# An antibody against a loop and helix of polyhydroxyalkanoic acid synthase

A leucine in a short loop between two strands stands out at this site, because both antibody chains converge on it. The target is an alphaproteobacterial polyhydroxyalkanoic acid synthase, possibly just one domain, and the binder is an Fv. Nobody has measured binding here: every structure and outcome is a computed prediction.

Target: MAKPLVVVIPHQLGLAEAHRRLDGGIGEAKALLQKAGLSMADASWEGERLSFVVGALNQKVDGHIDVAEDTVRVEVNLPRILSLFASKVQQVIGHNGTKLLTKK

Starting antibody: VH: EVQLVQSGAEVKKPGSSVKVSCKASGGTFRKSYINWVRQAPGQGLEWMGGIFLIDGGTNYAQKFQGRVTITADESTSTAYMELSSLRSEDTAVYFCARLDADGPLGSIIWGQGTMVTVSS VL: QSVLTQPPSASGTPGLRVTISCSGSSSNIGAQTVNWYQHLPGTAPKLLIHSDYIRASGVPDRFSGSKSGTSASLAISGLQSEDEADYYCAAYDNSLDADVFGGGTKLTVL

Predicted structure:
């Protein structure tokens, strides 16, 4: 059973503000991914879960972001070939997530 | 600089085996996925299988399952592809290709190719 | 017979645009992303496009990729004589648990 990559980002924004920032940041996230040679195919909300699909090499990578009152949990299902890059992915998600979710 | 250098051309008889080497230089060998693609004369590219150097895990195209074995030797930074029970239709150029965790996404390094001719 | 279907040949006029199609299924192109390779005989294949649309490092922007449903397309604008080569689409196939290639398209520049 493959284990997903998980990054948990604490915040002090509350659920509604964290949701709003993530939703407002989708465009910037898409642009950053394209600069890194990645594509974002889909991103959609279902309640407080943002589901996404990113293209990398010959793979679709799916995942989701769960928004809670004091944390945001990012789960990414890396195919085996892309697990080579797991450390880089974790660092990028943690860094950019913390920046987005830090109070003004 | 990252490079892959393959062993030289081989002529083999039907029923025998061939083992092609792929020596890596540069980068971190252990952080690589090395896979093999062949092209028979007048035919297209055909993926054969690959190996994750971190744990030695392999995956093979079903067409070659049971006839292909991909291995690696970290001490020499060399990957190997062995194809057994050779037939004339196995005559092809065999390429190794490397995806390196430390390289940019979409940077694939190829070996120069190894011609294997199977004839009686 | 290849899992992905490409026309066996294509031709284009220098300076103009040519497209090469690639047809697959819901288990490959529809489920995953597409790579395109250029292959000059006597050399190793070269990755042109990955992730459906993304040019590999060093690839000129006259090469572009697109995808709709289970079909993909490579476009080459400003066609040059050195673009004469074999072109392959490739994808991961979920049912086969393997990389699959198209049969290749031989591009002639006239």
């Amino acid at each position: 059973m493959a284990k997903p990559l998980v990054v948990v980002i604490p915040h002090q924004l509350g659920l509604a503000e964290a949701h709003r920032r993530l939703d407002g940041g989708i465009g910037e996230a898409k642009a950053l991914l394209q600069k890194a040679g990645l594509s974002m195919a889909d991103a959609s909300w279902e309640g407080e879960r943002l589901s996404f699909v990113v293209g990398a090499l010959n793979q679709k990578v799916d995942g989701h972001i769960d928004v809670a009152e004091d944390t945001v949990r990012v789960e990414v299902n890396l195919p085996r070939i892309l697990s080579l890059f797991a450390s880089k992915v974790q660092q990028v998600i943690g860094h950019n997530g913390t920046k987005l979710l830090t109070k003004k | 600089e990252v490079q892959l250098v393959q062993s030289g051309a081989e002529v083999k008889k039907p029923g025998s085996s061939v083992k092609v080497s792929c020596k890596a230089s540069g980068g971190t060998f252990r952080k690589s996925y090395i896979n093999w693609v062949r092209q028979a004369p007048g035919q297209g590219l055909e993926w054969m299988g690959g190996i994750f150097l971190i744990d030695g895990g392999t995956n093979y195209a079903q067409k070659f399952q049971g006839r292909v074995t991909i291995t690696a030797d970290e001490s020499t930074s060399t990957a190997y592809m062995e194809l057994s029970s050779l037939r004339s239709e196995d005559t092809a150029v065999y390429f190794c290709a490397r995806l390196d965790a430390d390289g940019p996404l979409g940077s694939i390094i190829w070996g120069q190719g190894t011609m294997v001719t199977v004839s009686s | 017979q290849s899992v992905l279907t490409q026309p066996p040949s294509a031709s284009g006029t220098p300076g103009l645009r040519v497209t090469i199609s690639c047809s697959g299924s819901s288990s490959n192109i529809g489920a995953q992303t597409v790579n395109w390779y250029q292959h000059l005989p006597g050399t190793a294949p070269k990755l042109l496009i990955h992730s459906d649309y993304i040019r590999a490092s060093g690839v000129p922007d006259r090469f572009s990729g697109s995808k709709s449903g289970t079909s993909a397309s490579l476009a080459i604008s400003g066609l040059q004589s050195e673009d004469e080569a074999d072109y392959y689409c490739a994808a991961y196939d979920n049912s086969l648990d393997a990389d699959v290639f198209g049969g290749g398209t031989k591009l002639t520049v006239l």

Numbering runs sequentially along each chain, without an antibody scheme. The leucine is target Leu57. The light chain follows its loop, while the heavy chain also covers helical target residues from Arg80 to Phe85. Each mutant is compared with the template, the best design so far.

## Heavy-chain Leu32 and Leu101, light-chain Phe92

Leucine in place of heavy-chain Ser32 and Ala101, with phenylalanine in place of light-chain Tyr92, is strongly disfavored by the calculation. No reliable pose emerges. In the template, the serine grazes target Leu84, the alanine rests against it, and the tyrosine meets target Gln59. Crowding around Leu84 is plausible but unproven.

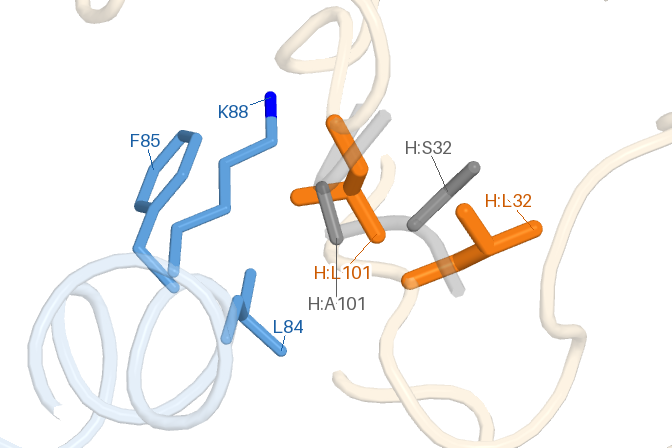
Heavy-chain Leu32 and Leu101 near target Leu84, Phe85 and Lys88, with old side chains gray, new ones orange and the target blue. These views use one predicted model apiece and draw its polar contacts as dashes; some don't hold up in repeat predictions, and the text doesn't count them.

## Heavy-chain Glu100, Thr101 and Asp103

With glutamate, threonine and aspartate in place of heavy-chain Asp100, Ala101 and Gly103, the mutant comes out far behind. Its placement is uncertain. The original alanine and glycine hydrogen-bond to target Lys88 through their backbones, so these CDR-H3 replacements may disturb the loop's shape.

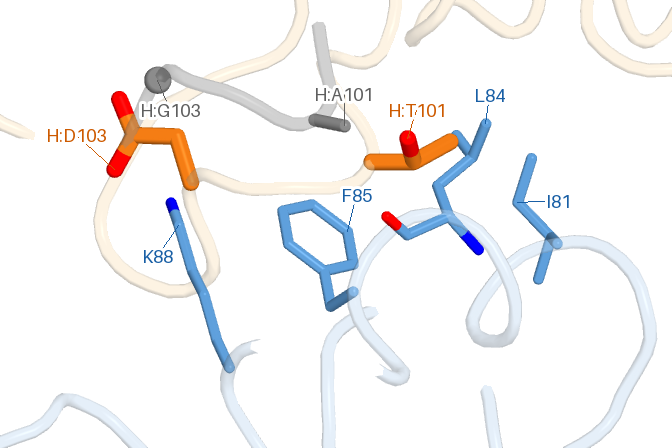
Heavy-chain Thr101 and Asp103, overlaid on the template pose, near target Leu84 and Lys88.

## Heavy-chain Tyr55 and Ser100, light-chain Leu51

The modelled interface deteriorates sharply with tyrosine and serine in place of heavy-chain Asp55 and Asp100, and leucine in place of light-chain Ser51. Tyrosine cannot keep the salt bridge to target Arg80, nor can leucine's side chain hydrogen-bond to the target backbone around Leu57. Either could explain the unsettled pose.

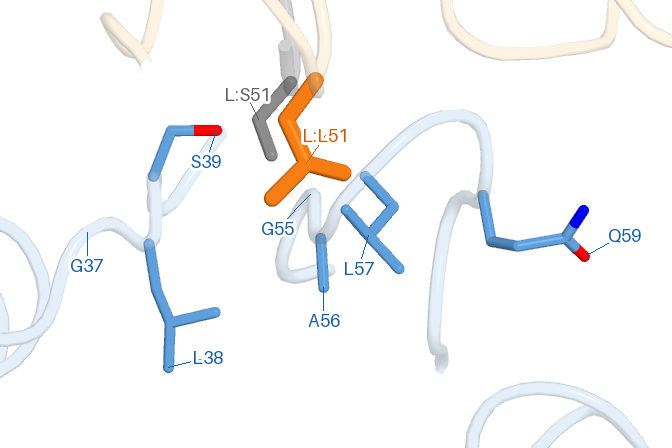
Light-chain Leu51, overlaid on the template pose, near target Gly55, Ala56 and Leu57.

## Heavy-chain Asn32, light-chain Ile34 and Phe51

Asparagine in place of heavy-chain Ser32, with isoleucine and phenylalanine in place of light-chain Val34 and Ser51, falls far behind. No convincing complex forms. The first two positions only brush the target, so suspicion falls on the ring introduced where serine fits against target Gly55 and Ala56.

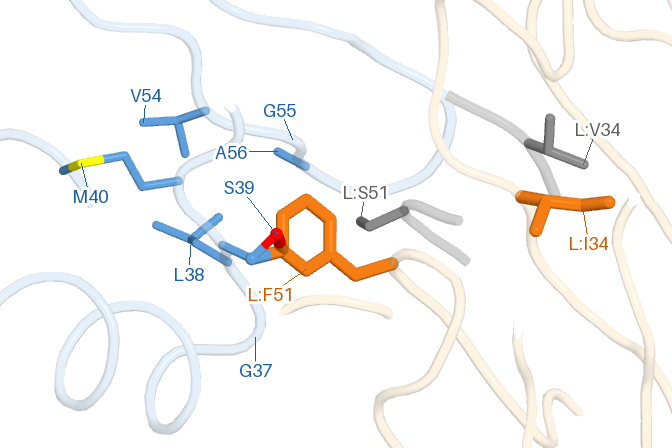
Light-chain Phe51 and Ile34 near target Leu38, Gly55 and Ala56.

## Heavy-chain Leu52, light-chain Tyr31 and Asn51

Leucine in place of heavy-chain Phe52, with tyrosine and asparagine in place of light-chain Ala31 and Ser51, comes out about level, and the template stays. The leucine keeps target Arg80 but trades Ile81 for Leu84, and the tyrosine gains a backbone hydrogen bond to target Lys60. Asparagine preserves the backbone pairing with target Leu57 and bonds to Gly37, Ser39 and Gly55. Losses elsewhere, including heavy-chain Gly103's bond to target Lys88, may offset these gains.

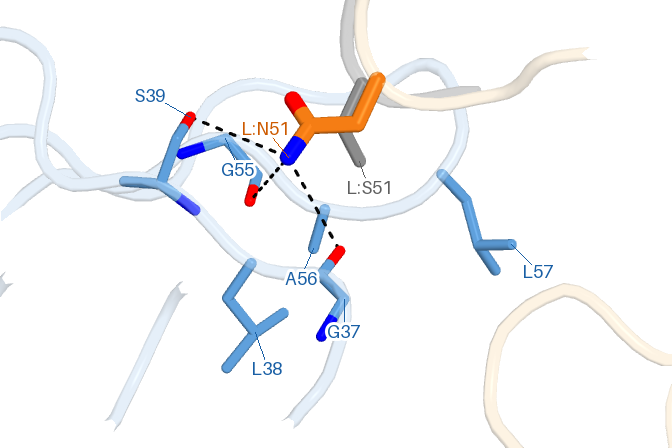
Light-chain Asn51 among target Gly37, Ser39, Gly55 and Leu57.

## Light-chain Ser33

Serine in place of light-chain Thr33 is favored by the calculation and enters the template. This CDR-L1 residue still lies against target Asn58 and Gln59 and bonds to the latter's backbone, but exchanges its bond to Leu57 for backbone pairing with Asn58. Light-chain Gln32 gains packing on target Gln59, while light-chain Ser51 shifts from target Gly55 toward Gly37. Shedding a methyl group probably lets the loops settle together while retaining the hydroxyl.

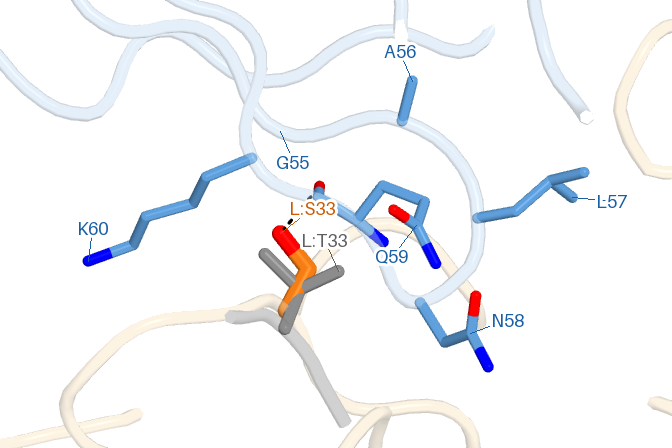
Light-chain Ser33 beside target Leu57, Asn58 and Gln59.

## Light-chain Tyr33, Thr51 and Met92

Tyrosine, threonine and methionine in place of light-chain Ser33, Ser51 and Tyr92 put the mutant far behind. It finds no dependable pose. Both serines sit against the target backbone around Leu57 and Asn58, where added bulk may not fit; changing the contact with target Gln59 could contribute too.

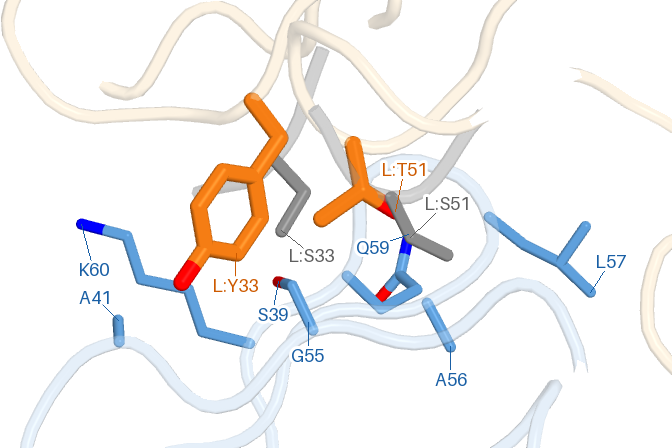
Light-chain Tyr33 and Thr51 near target Ala56, Leu57 and Gln59.

## Light-chain Gly54, Val91 and Thr99

The modelled interface improves with glycine, valine and threonine in place of light-chain Ile54, Ala91 and Asp99, and all three are carried forward. Glycine gives up packing on target Gln34, Gly37 and Leu38, while light-chain Ser51 picks up Leu38. Valine, like alanine, only skims target Asn58, and threonine keeps aspartate's hydrogen bond to it. Light-chain Ser33 and Ser51 each lose a hydrogen bond, so the contacts do not readily explain the gain.

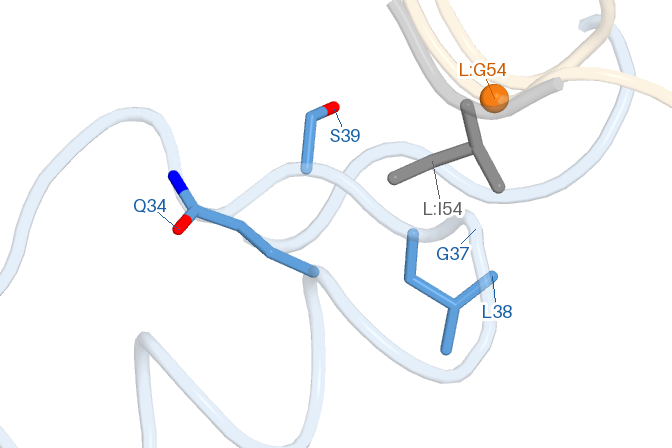
Light-chain Gly54 near target Gln34, Gly37 and Leu38.

## Heavy-chain Thr105

Threonine in place of heavy-chain Leu105 is heavily disfavored. The leucine reaches from CDR-H3 into a hydrophobic cluster of target Leu38, Leu57 and Phe85, whereas threonine keeps only a faint touch on Leu38. A shorter, polar side chain apparently leaves this patch unfilled.

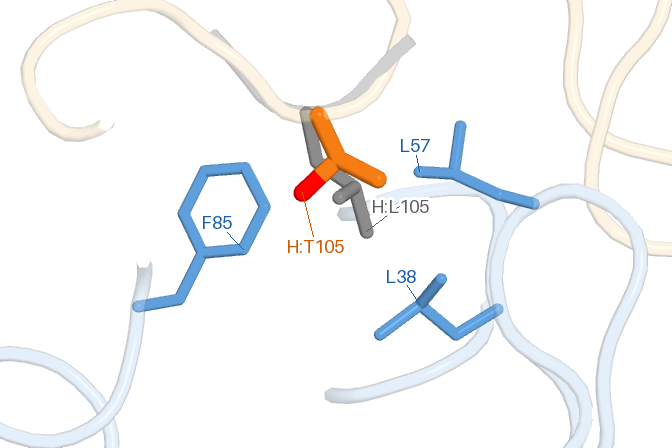
Heavy-chain Thr105 with target Leu38, Leu57 and Phe85.

## Heavy-chain Phe101, light-chain Asp32 and His35

Phenylalanine in place of heavy-chain Ala101, with aspartate and histidine in place of light-chain Gln32 and Asn35, comes out far behind. The original residues contact target Leu84, Gln59 and Asn58, respectively. With all three altered and no trustworthy pose, the cause cannot be assigned.

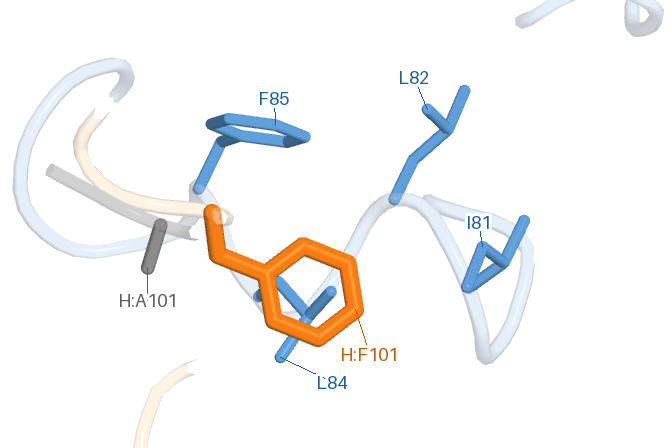
Heavy-chain Phe101, overlaid on the template pose, near target Leu84 and Phe85.

## Heavy-chain Leu101, light-chain Thr33 and Asp51

The calculation strongly disfavors leucine in place of heavy-chain Ala101, with threonine and aspartate in place of light-chain Ser33 and Ser51. The pose is unresolved. Threonine was accommodated at the start, so crowding at target Leu84, or a negative charge facing the target's backbone carbonyls near Leu57, seems likelier to blame.

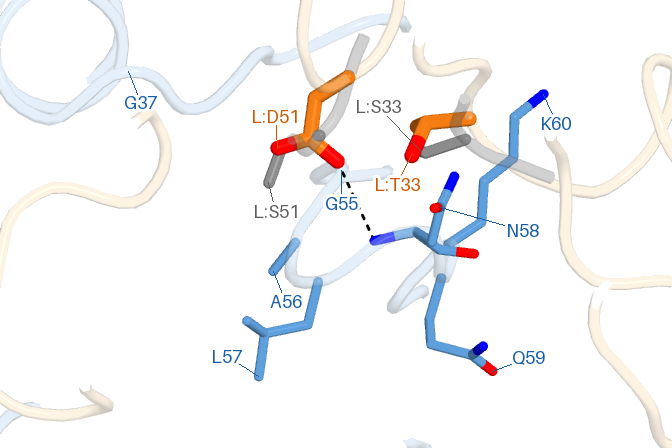
Light-chain Asp51 and Thr33 along target Ala56, Leu57, Asn58 and Gln59.

## Light-chain His33

With histidine in place of light-chain Ser33, the modelled interface deteriorates severely. No credible pose survives this single replacement. The ring is probably too large for the space against target Asn58 and Gln59, where serine packs and bonds to the backbone.

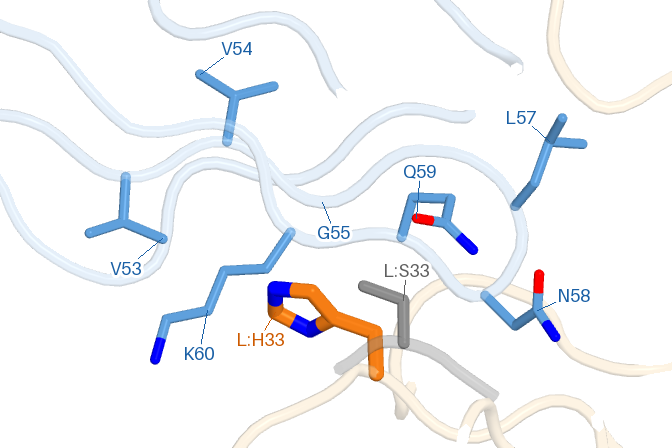
Light-chain His33 near target Leu57, Asn58 and Gln59.

## Light-chain Ser32

Serine in place of light-chain Gln32 comes out behind in the prediction. It still touches target Gln59 but loses the hydrogen bond to the Lys60 backbone, presumably for lack of reach. Neighboring light-chain Ser33 slides from target Asn58 toward Gly55, Ala56 and Leu57, and its new contacts evidently do not compensate.

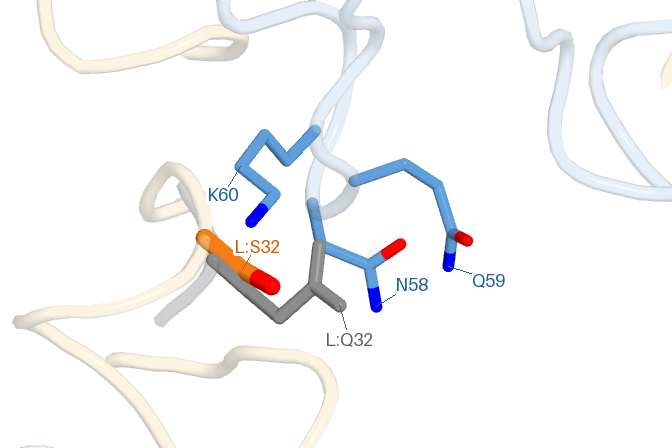
Light-chain Ser32 beside target Asn58, Gln59 and Lys60.

## Heavy-chain Trp55

Tryptophan in place of heavy-chain Asp55 is strongly disfavored. The antibody no longer has a well-defined position. A bulky neutral ring replaces the CDR-H2 carboxylate paired with target Arg80, so lost charge, added size or both may be responsible.

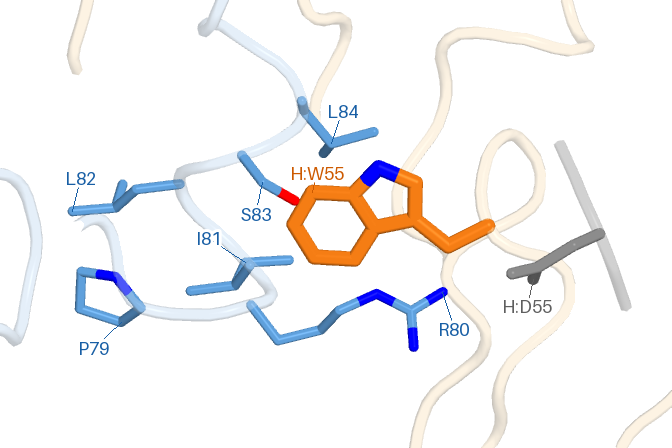
Heavy-chain Trp55, overlaid on the template pose, near target Arg80 and Ile81.

## Heavy-chain Met99, light-chain Ser32 and Leu33

Methionine in place of heavy-chain Leu99, with serine and leucine in place of light-chain Gln32 and Ser33, lands far behind. No firm pose results. The original leucine spans target Leu57, Ile81, Leu84 and Phe85, but methionine's effect cannot be separated from the already unfavorable serine or the extra bulk beside target Asn58.

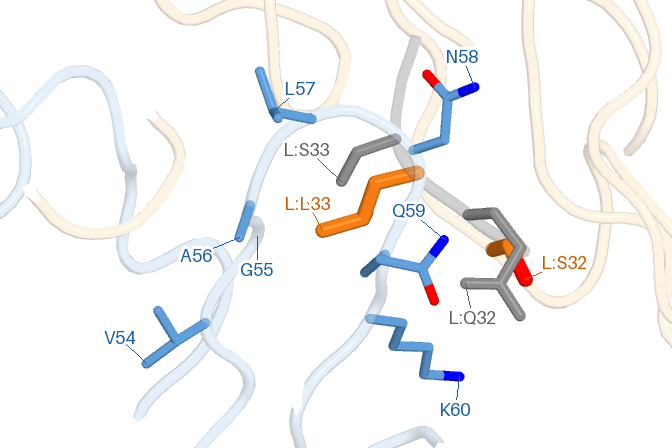
Light-chain Leu33 and Ser32 near target Asn58, Gln59 and Lys60.

## Heavy-chain His103, light-chain Ser56 and Pro99

Histidine in place of heavy-chain Gly103, with serine and proline in place of light-chain Ala56 and Thr99, comes out ahead and becomes the template. Histidine only grazes target Phe85, and heavy-chain backbone bonds to target Lys88 disappear. Proline gives up the hydrogen bond to target Asn58, and serine, like alanine, makes no lasting contact. Heavy-chain Leu105 gains packing on target Ala56. Better-shaped loops might account for the result, but the contacts alone do not.

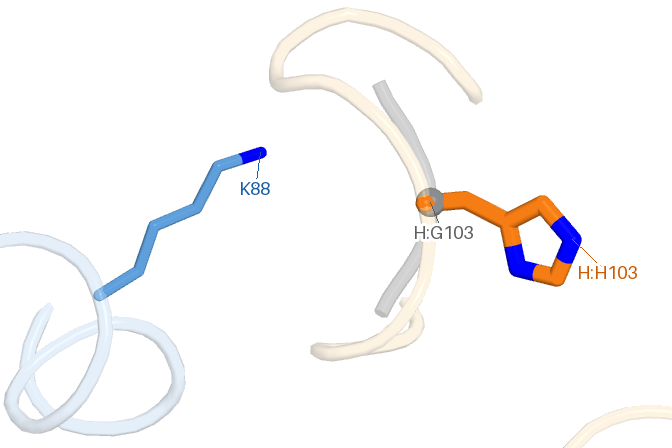
Heavy-chain His103 with target Lys88.

## Light-chain Arg31

The modelled interface deteriorates markedly with arginine in place of light-chain Ala31. The alanine is only just in contact with target Lys60, which already has light-chain Lys67 nearby. Tyrosine was tolerated here in an earlier combination, making charge repulsion likelier than bulk, though there is no reliable pose to confirm it.

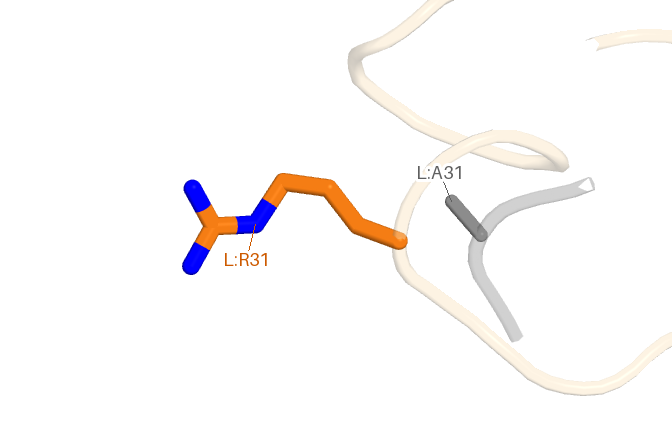
Light-chain Arg31, with no target residue close enough to draw.

## Heavy-chain Tyr101 and Met103, light-chain Asn32

Tyrosine and methionine in place of heavy-chain Ala101 and His103, with asparagine in place of light-chain Gln32, are greatly disfavored. The complex is poorly defined. Tyrosine may crowd target Leu84, and asparagine may fall short of the target Lys60 backbone.

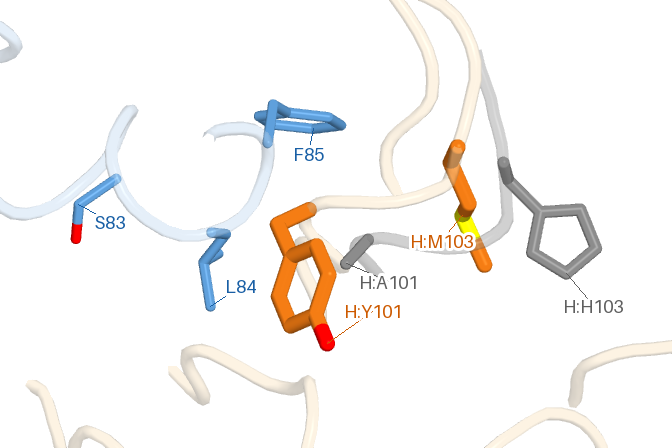
Heavy-chain Tyr101 and Met103, overlaid on the template pose, near target Leu84 and Phe85.

## The resulting design and what the site favors

The best design carries heavy-chain His103 and light-chain Ser33, Gly54, Ser56, Val91 and Pro99. It comes out far ahead of the start, with a confidently modelled interface.

Final antibody: VH: EVQLVQSGAEVKKPGSSVKVSCKASGGTFRKSYINWVRQAPGQGLEWMGGIFLIDGGTNYAQKFQGRVTITADESTSTAYMELSSLRSEDTAVYFCARLDADHPLGSIIWGQGTMVTVSS VL: QSVLTQPPSASGTPGLRVTISCSGSSSNIGAQSVNWYQHLPGTAPKLLIHSDYGRSSGVPDRFSGSKSGTSASLAISGLQSEDEADYYCAVYDNSLDAPVFGGGTKLTVL

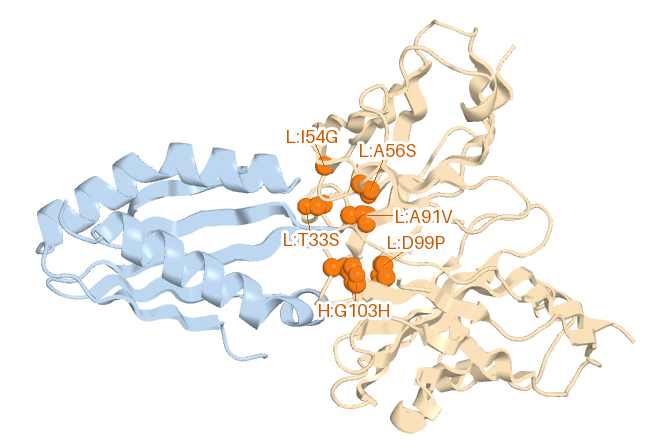
The whole final complex, with the target pale blue, the antibody pale orange and changed side chains as orange spheres.

The predictions favor hydrophobic cover over target Leu38, Leu57, Ile81, Leu84 and Phe85, supplied mainly by heavy-chain Leu99 and Leu105 and flanked by heavy-chain Tyr33 and Phe52. At the edge, they favor heavy-chain Asp55 opposite target Arg80.

Along the target loop, they favor neutral polar side chains that bond to backbone. On the light chain, that means serine at 33, the longer glutamine at 32, and serine or perhaps asparagine at 51.

The clearest things to avoid are threonine at heavy-chain 105, tryptophan at heavy-chain 55, a ring at light-chain 33, a shortened light-chain 32 and arginine at light-chain 31. Heavy-chain Ala101 also looks best left small, although its larger replacements were only ever tried in combination.